# Reading an antibody interface on a nuclear transport factor 2 family protein

The surface covered by this antibody Fv spans a helix, neighbouring loops and part of a β-sheet on a nuclear transport factor 2 family protein from Marinobacteraceae. Every structure and outcome described here is a computed prediction about that interface, and none is measured.

Target sequence: MSRILRILFMAFIASVHPVVAETLPDRDALTQKTRAFMGTLSEGDATGAYRSLRPYLGVPATPFDKAAKKADDYARQVRERAGDPVGVSLAREAAIGHDFHRVTWLQKFPAAAVAWQFTFYQPDDGWKLVGISYTTDLESLYRPVTR

Starting Fv: VH: EVQLQESGPSLVKPSQTLSLTCSVTGDSITSRYWSWIRKFPGNKLEYMGYISLSGSTYYHPSLKSRISITRDTSKNQYYLQLNSVTTEDTATYYCARMPLDYWGQGTSVTVSS VL: DIVLTQSPATLSVTPGDSVSLSCRASQSDDLILHWYQQKSHESPRLLIKYNTELASGIPSRFSGSGSGTDFTLSINSVETEDFGMYFCQQAHGRPFTFGGGTKLEIK

Binder residues are labelled HC (heavy chain) or LC (light chain), and unlabelled residues belong to the target. Numbering is sequential along each chain. At the start, the heavy chain faces the acidic Glu43, Asp45 and Asp84, while the light chain lies along the helix from Gln32 to Glu43 and reaches the strand around Leu90. Each trial modifies the current lead, the best design so far, and is compared with it.

## The acidic patch and the adjoining helix

Introduced into the binder, HC Tyr33Asp gives a predicted affinity that is severely compromised. The CDR-H1 tyrosine rests against Glu43 and Asp84 and hydrogen-bonds to the latter. Aspartate trades these contacts for a salt bridge to Arg79, which probably cannot repay the cost of placing a negative charge near acidic residues.

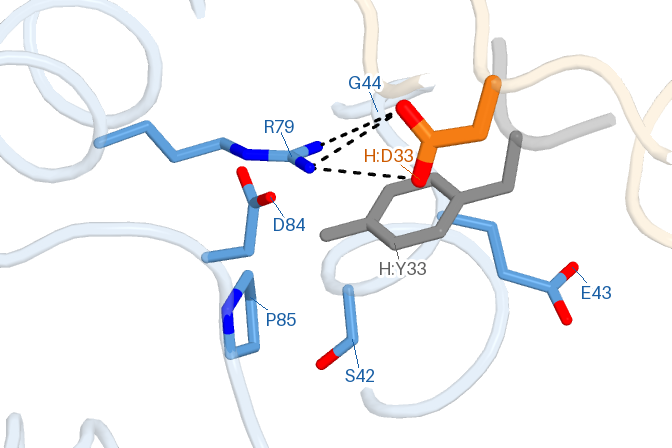
HC Tyr33Asp near Glu43, Arg79 and Asp84, with the old side chain gray, the new one orange and target residues blue. Each close-up shows one of several predicted models, with close polar atoms joined by dashes; the text counts only contacts that most of the models share.

Taken alone, the LC Tyr50Leu variant is predicted to bind far less tightly than the current lead. This CDR-L2 tyrosine lies over Ala36 and Gly39 and hydrogen-bonds to Glu43. With leucine, the model finds no reliable placement. Such small helix residues leave a shallow surface that may suit a flat ring better than a branched side chain.

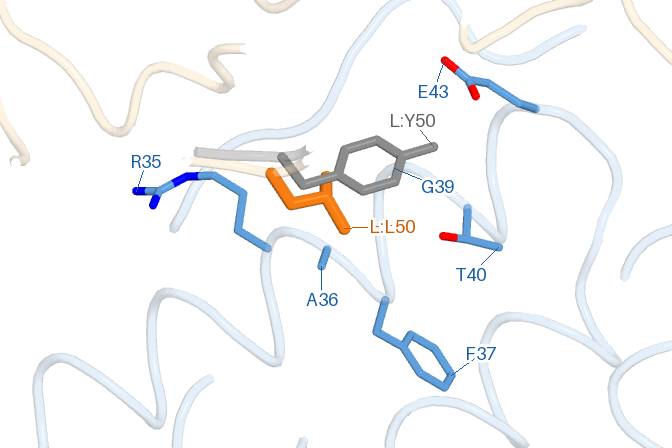
LC Tyr50Leu, laid onto the earlier design's pose, beside Ala36, Gly39 and Glu43.

The sequence containing HC Tyr33Met binds with about the same modelled tightness. Methionine keeps the contact with Glu43 but gives up those with Asp84. The hydrogen bond therefore seems dispensable, which points to charge or lost bulk as aspartate's problem. The starting design remains the current lead.

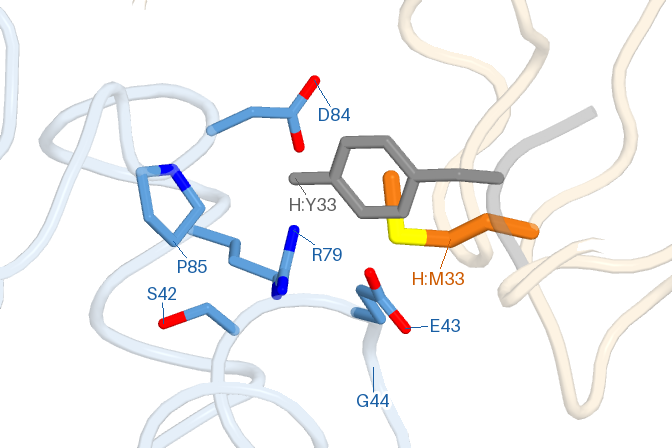
HC Tyr33Met near Glu43 and Asp84.

Carrying HC Leu53Phe/LC Asn51Asp, the modelled complex appears far less stable. The CDR-H2 leucine sits against Gly44 and Arg79, while the CDR-L2 asparagine only grazes Gln32 and Arg35. The variant's binding geometry is too uncertain to read, so neither the larger ring nor the added charge can be singled out.

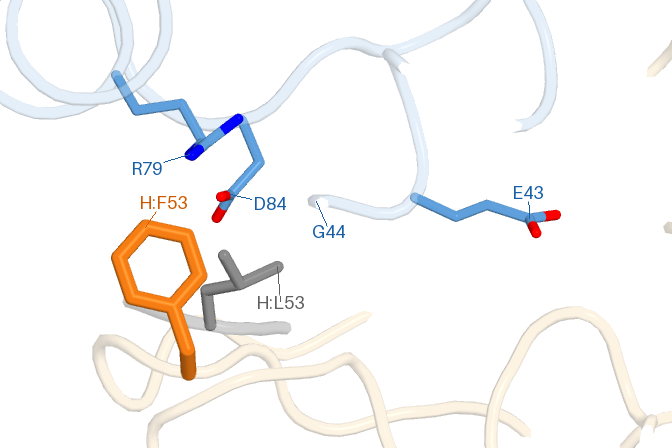
HC Leu53Phe, laid onto the earlier design's pose, near Gly44 and Arg79.

Introducing LC Ile32Met is expected to raise binding. In CDR-L1, isoleucine only brushes Arg35, Gly39 and Val88, whereas methionine settles against them and also reaches Met38. Its longer, flexible side chain probably fills the space between helix and strand, outweighing a lost hydrogen bond from LC Arg94 to the Pro85 backbone. This variant becomes the current lead.

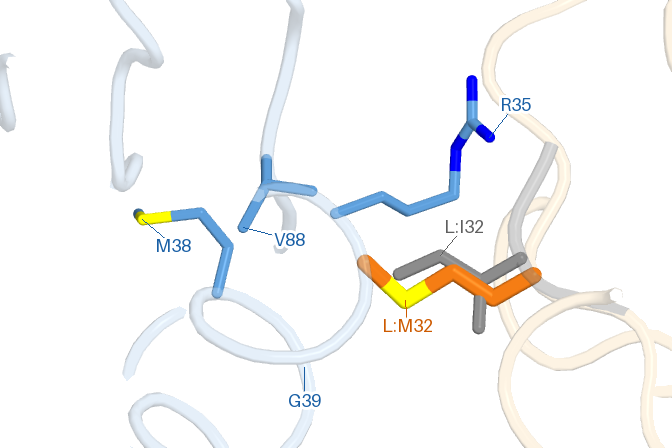
LC Ile32Met among Arg35, Met38, Gly39 and Val88.

Together, HC Pro99Asn/LC Tyr50His sharply reduce the predicted affinity. In CDR-H3, asparagine presses on Glu43, which proline hardly met. Histidine still covers the helix and bonds to Glu43, but lacks the hydrogen bonds that tyrosine now makes to the Gly39 and Thr40 backbone. The HC Arg32 salt bridge to Asp45 and the HC Met98 contact with Glu43 also disappear. Either change could be responsible.

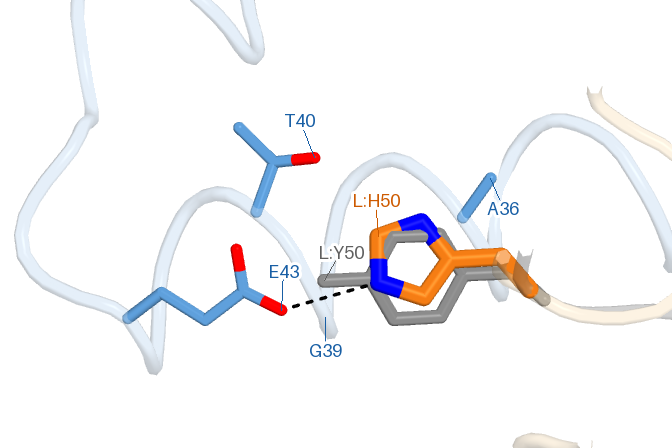
LC Tyr50His beside Ala36, Gly39, Thr40 and Glu43.

## Around Arg35 and Glu43

The LC Leu31Tyr/Asn51Tyr variant may well bind less tightly than the current lead, according to the model. Both original residues skim Arg35. LC Tyr31 does no more, while LC Tyr51 leans on it, and LC Asp30 loses contact with Trp105. The added bulk may shift CDR-L1, although the two changes cannot be separated.

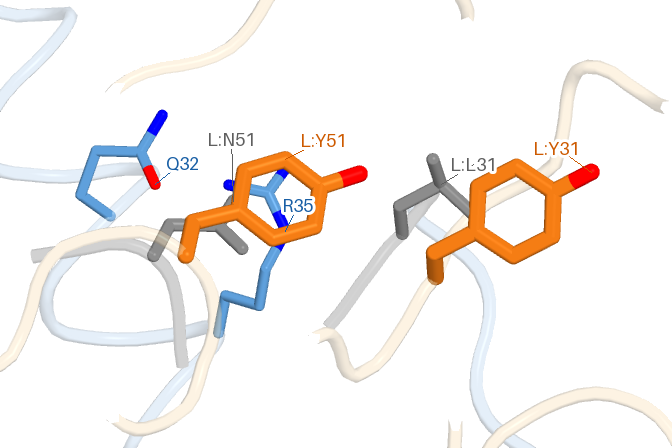
LC Leu31Tyr/Asn51Tyr near Gln32 and Arg35.

The sequence containing HC Met98Ser has essentially unchanged predicted binding. This CDR-H3 methionine lies against Glu43, and serine offers a hydrogen bond to it instead. The exchange appears even, and the change is not kept.

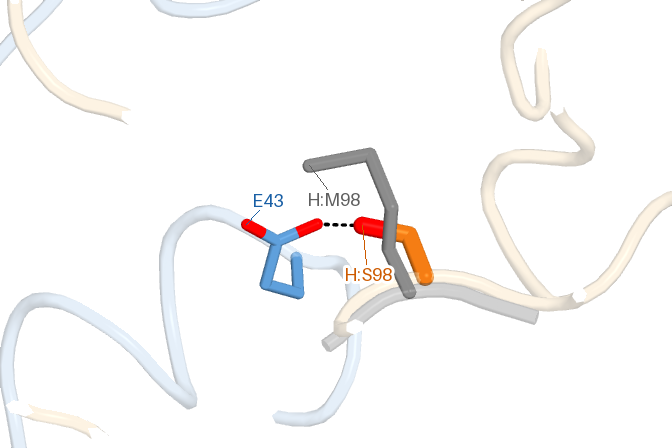
HC Met98Ser beside Glu43.

Carrying HC Met98Arg, the modelled complex appears more stable. Arginine preserves methionine's packing against Glu43 and adds a salt bridge, while LC Tyr50 gives up its hydrogen bond to that glutamate. Since neutral serine brought no gain, the likely advantage is a long side chain ending in a complementary charge. The change joins LC Ile32Met in the current lead.

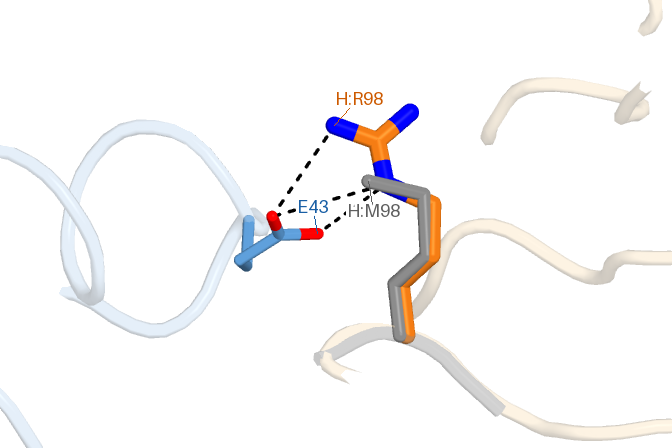
HC Met98Arg beside Glu43.

Introducing LC Met32Phe is expected to leave binding intact. Phenylalanine retains Arg35, Gly39 and Val88 but misses Met38. Elsewhere, LC His92 gains a hydrogen bond to the Val88 backbone and HC Ser54 loses one to Asp84. The site seems to accept either hydrophobe with more reach than isoleucine, and methionine stays.

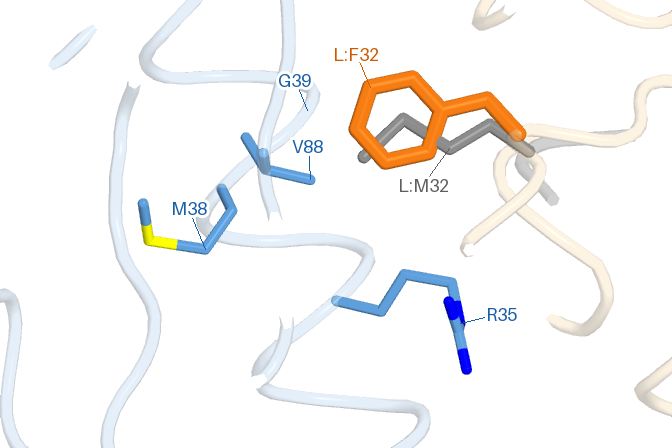
LC Met32Phe among Arg35, Met38, Gly39 and Val88.

## The strand edge and nearby contacts

Introduced into CDR-L1, LC Asp30Glu gives a predicted affinity that is conserved. Aspartate touches Ser89 and Trp105 and hydrogen-bonds to the Leu90 backbone. The longer glutamate leaves the sheet to form a salt bridge with Arg35. These arrangements seem roughly equivalent, and aspartate is retained.

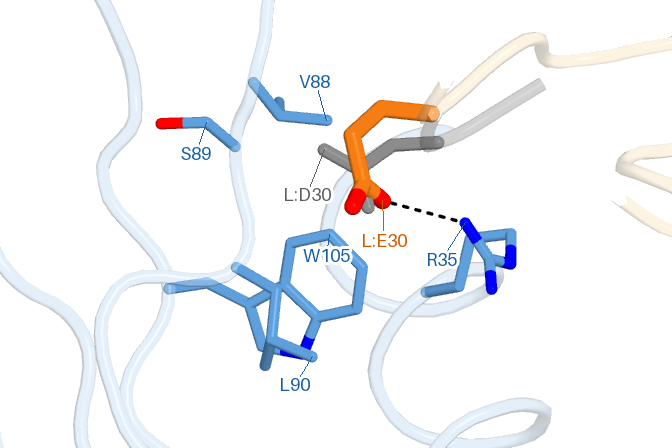
LC Asp30Glu near Arg35, Ser89, Leu90 and Trp105.

The LC Thr52Ser/Arg94Pro variant is predicted to bind more tightly than the current lead, and replaces it. In CDR-L2, serine loosens threonine's contact with Gln32. In CDR-L3, proline nestles against Val86, where arginine had no lasting partner. HC Tyr50 now packs against and hydrogen-bonds to Asp84 as HC Ser52 and HC Ser54 lose their bonds to it, and HC Pro99 closes on Glu43. The new hydrophobic contact is a plausible contributor, but neither change is tested alone.

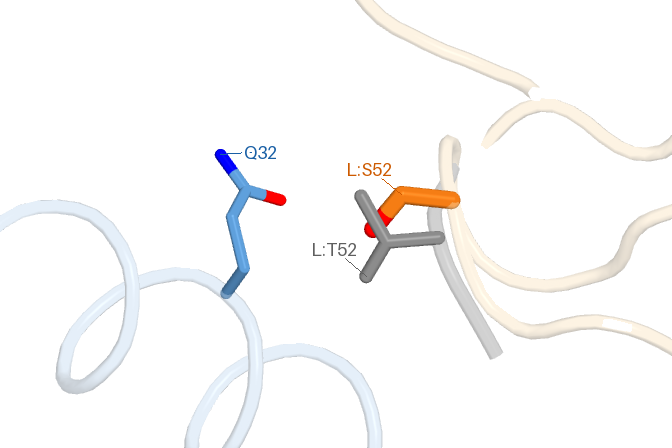
LC Thr52Ser beside Gln32.

The sequence containing HC Pro99Phe binds much more loosely in the model. Both side chains contact Glu43, and HC Ser56 loses its hydrogen bond to Asp84. The contacts alone hardly explain so large a drop. Proline may hold CDR-H3 in a useful shape, an idea consistent with the earlier asparagine variant.

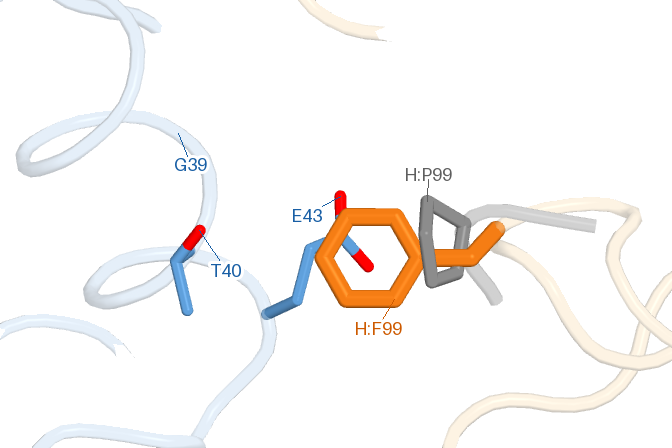
HC Pro99Phe near Gly39, Thr40 and Glu43.

Carrying LC Leu31Gly, the modelled complex appears about as stable as the current lead. Neither residue does more than skim Arg35, so the leucine side chain probably contributes little directly. LC Tyr50 gains contact with Arg35, while hydrogen bonds from HC Tyr50 to Asp84 and LC Asp30 to Leu90 lapse, as does the LC Met32 contact with Met38. Leucine stays.

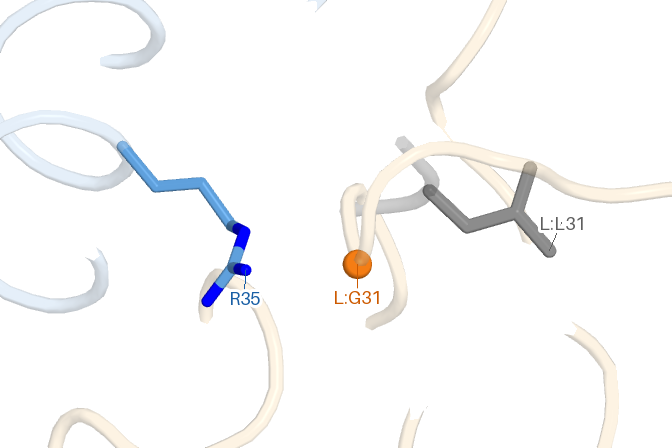
LC Leu31Gly beside Arg35.

## The helix face at Ala36 and Gly39

Introducing LC Tyr50Phe is expected to preserve binding. Without the hydroxyl, the hydrogen bonds to the Gly39 and Thr40 backbone vanish, but the ring still covers Ala36 and Gly39 and also meets Thr40. Set beside the leucine result, this suggests that the ring matters more than its hydroxyl. The current lead keeps tyrosine.

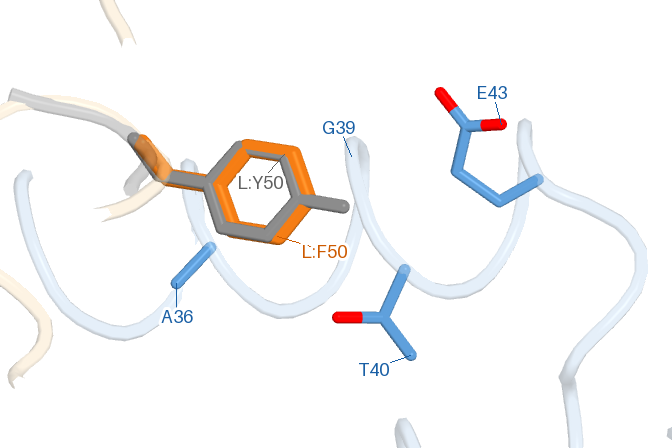
LC Tyr50Phe over Ala36, Gly39 and Thr40.

Introduced together, LC Tyr50Gln/Gly93Ile give a greatly weakened predicted affinity. Glutamine touches Ala36 and Gly39 without the backbone hydrogen bonds, and isoleucine in CDR-L3 grazes Val86, as glycine did. HC Tyr33 moves from Glu43 to Gly44 and Arg79, the HC Arg98 salt bridge breaks, and LC Met32 loses Met38. Removing the ring is a plausible cause, though isoleucine may share the responsibility.

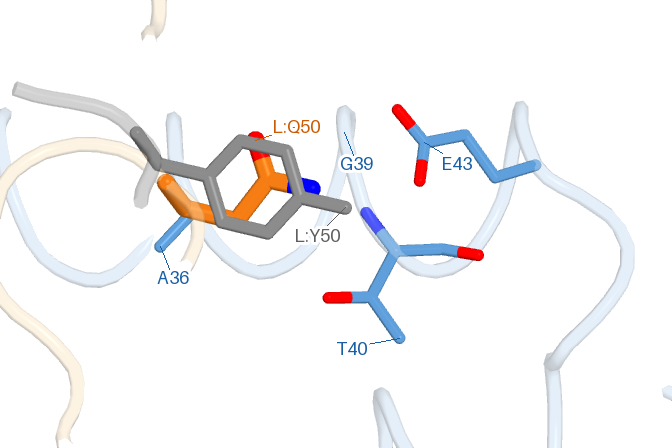
LC Tyr50Gln beside Ala36, Gly39, Thr40 and Glu43.

## The assembled interface

The best design carries HC Met98Arg and LC Ile32Met/Thr52Ser/Arg94Pro. It is predicted to bind far better than the starting Fv, and its interface is modelled with confidence.

Final Fv: VH: EVQLQESGPSLVKPSQTLSLTCSVTGDSITSRYWSWIRKFPGNKLEYMGYISLSGSTYYHPSLKSRISITRDTSKNQYYLQLNSVTTEDTATYYCARRPLDYWGQGTSVTVSS VL: DIVLTQSPATLSVTPGDSVSLSCRASQSDDLMLHWYQQKSHESPRLLIKYNSELASGIPSRFSGSGSGTDFTLSINSVETEDFGMYFCQQAHGPPFTFGGGTKLEIK

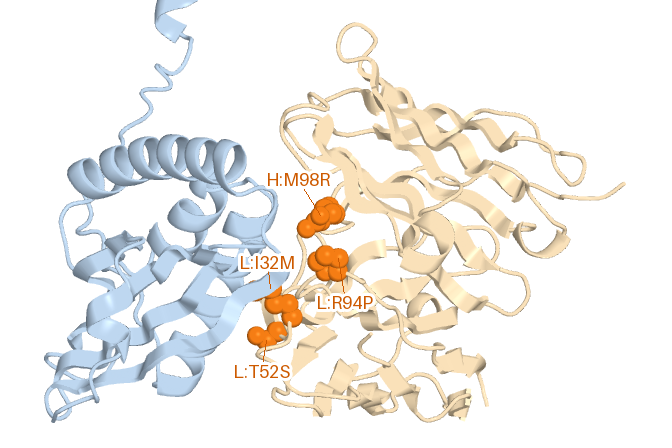
The whole final complex, with the target pale blue, the binder pale orange and side chains that differ from the start as orange spheres.

At the acidic patch, the predictions favor positive charge and sizeable neutral side chains. HC Arg98 pairs with Glu43 and HC Arg32 with Asp45, while HC Tyr50 and HC Ser56 hydrogen-bond to Asp84. HC position 33 accepts tyrosine or methionine, and HC position 99 is best left as proline.

Along the helix and strand, they favor close hydrophobic fit: tyrosine or phenylalanine at LC position 50 over Ala36 and Gly39, and methionine or phenylalanine at LC position 32 between Arg35 and Val88. LC Pro94 covers Val86, with its benefit seen only alongside LC Ser52. Either acidic residue serves at LC position 30.

The predictions argue against aspartate at HC position 33, phenylalanine at HC position 99 and leucine at LC position 50. They also warrant caution with histidine or glutamine at LC position 50 and added bulk at HC position 53 or LC positions 31, 51 and 93, although those changes appear only in pairs.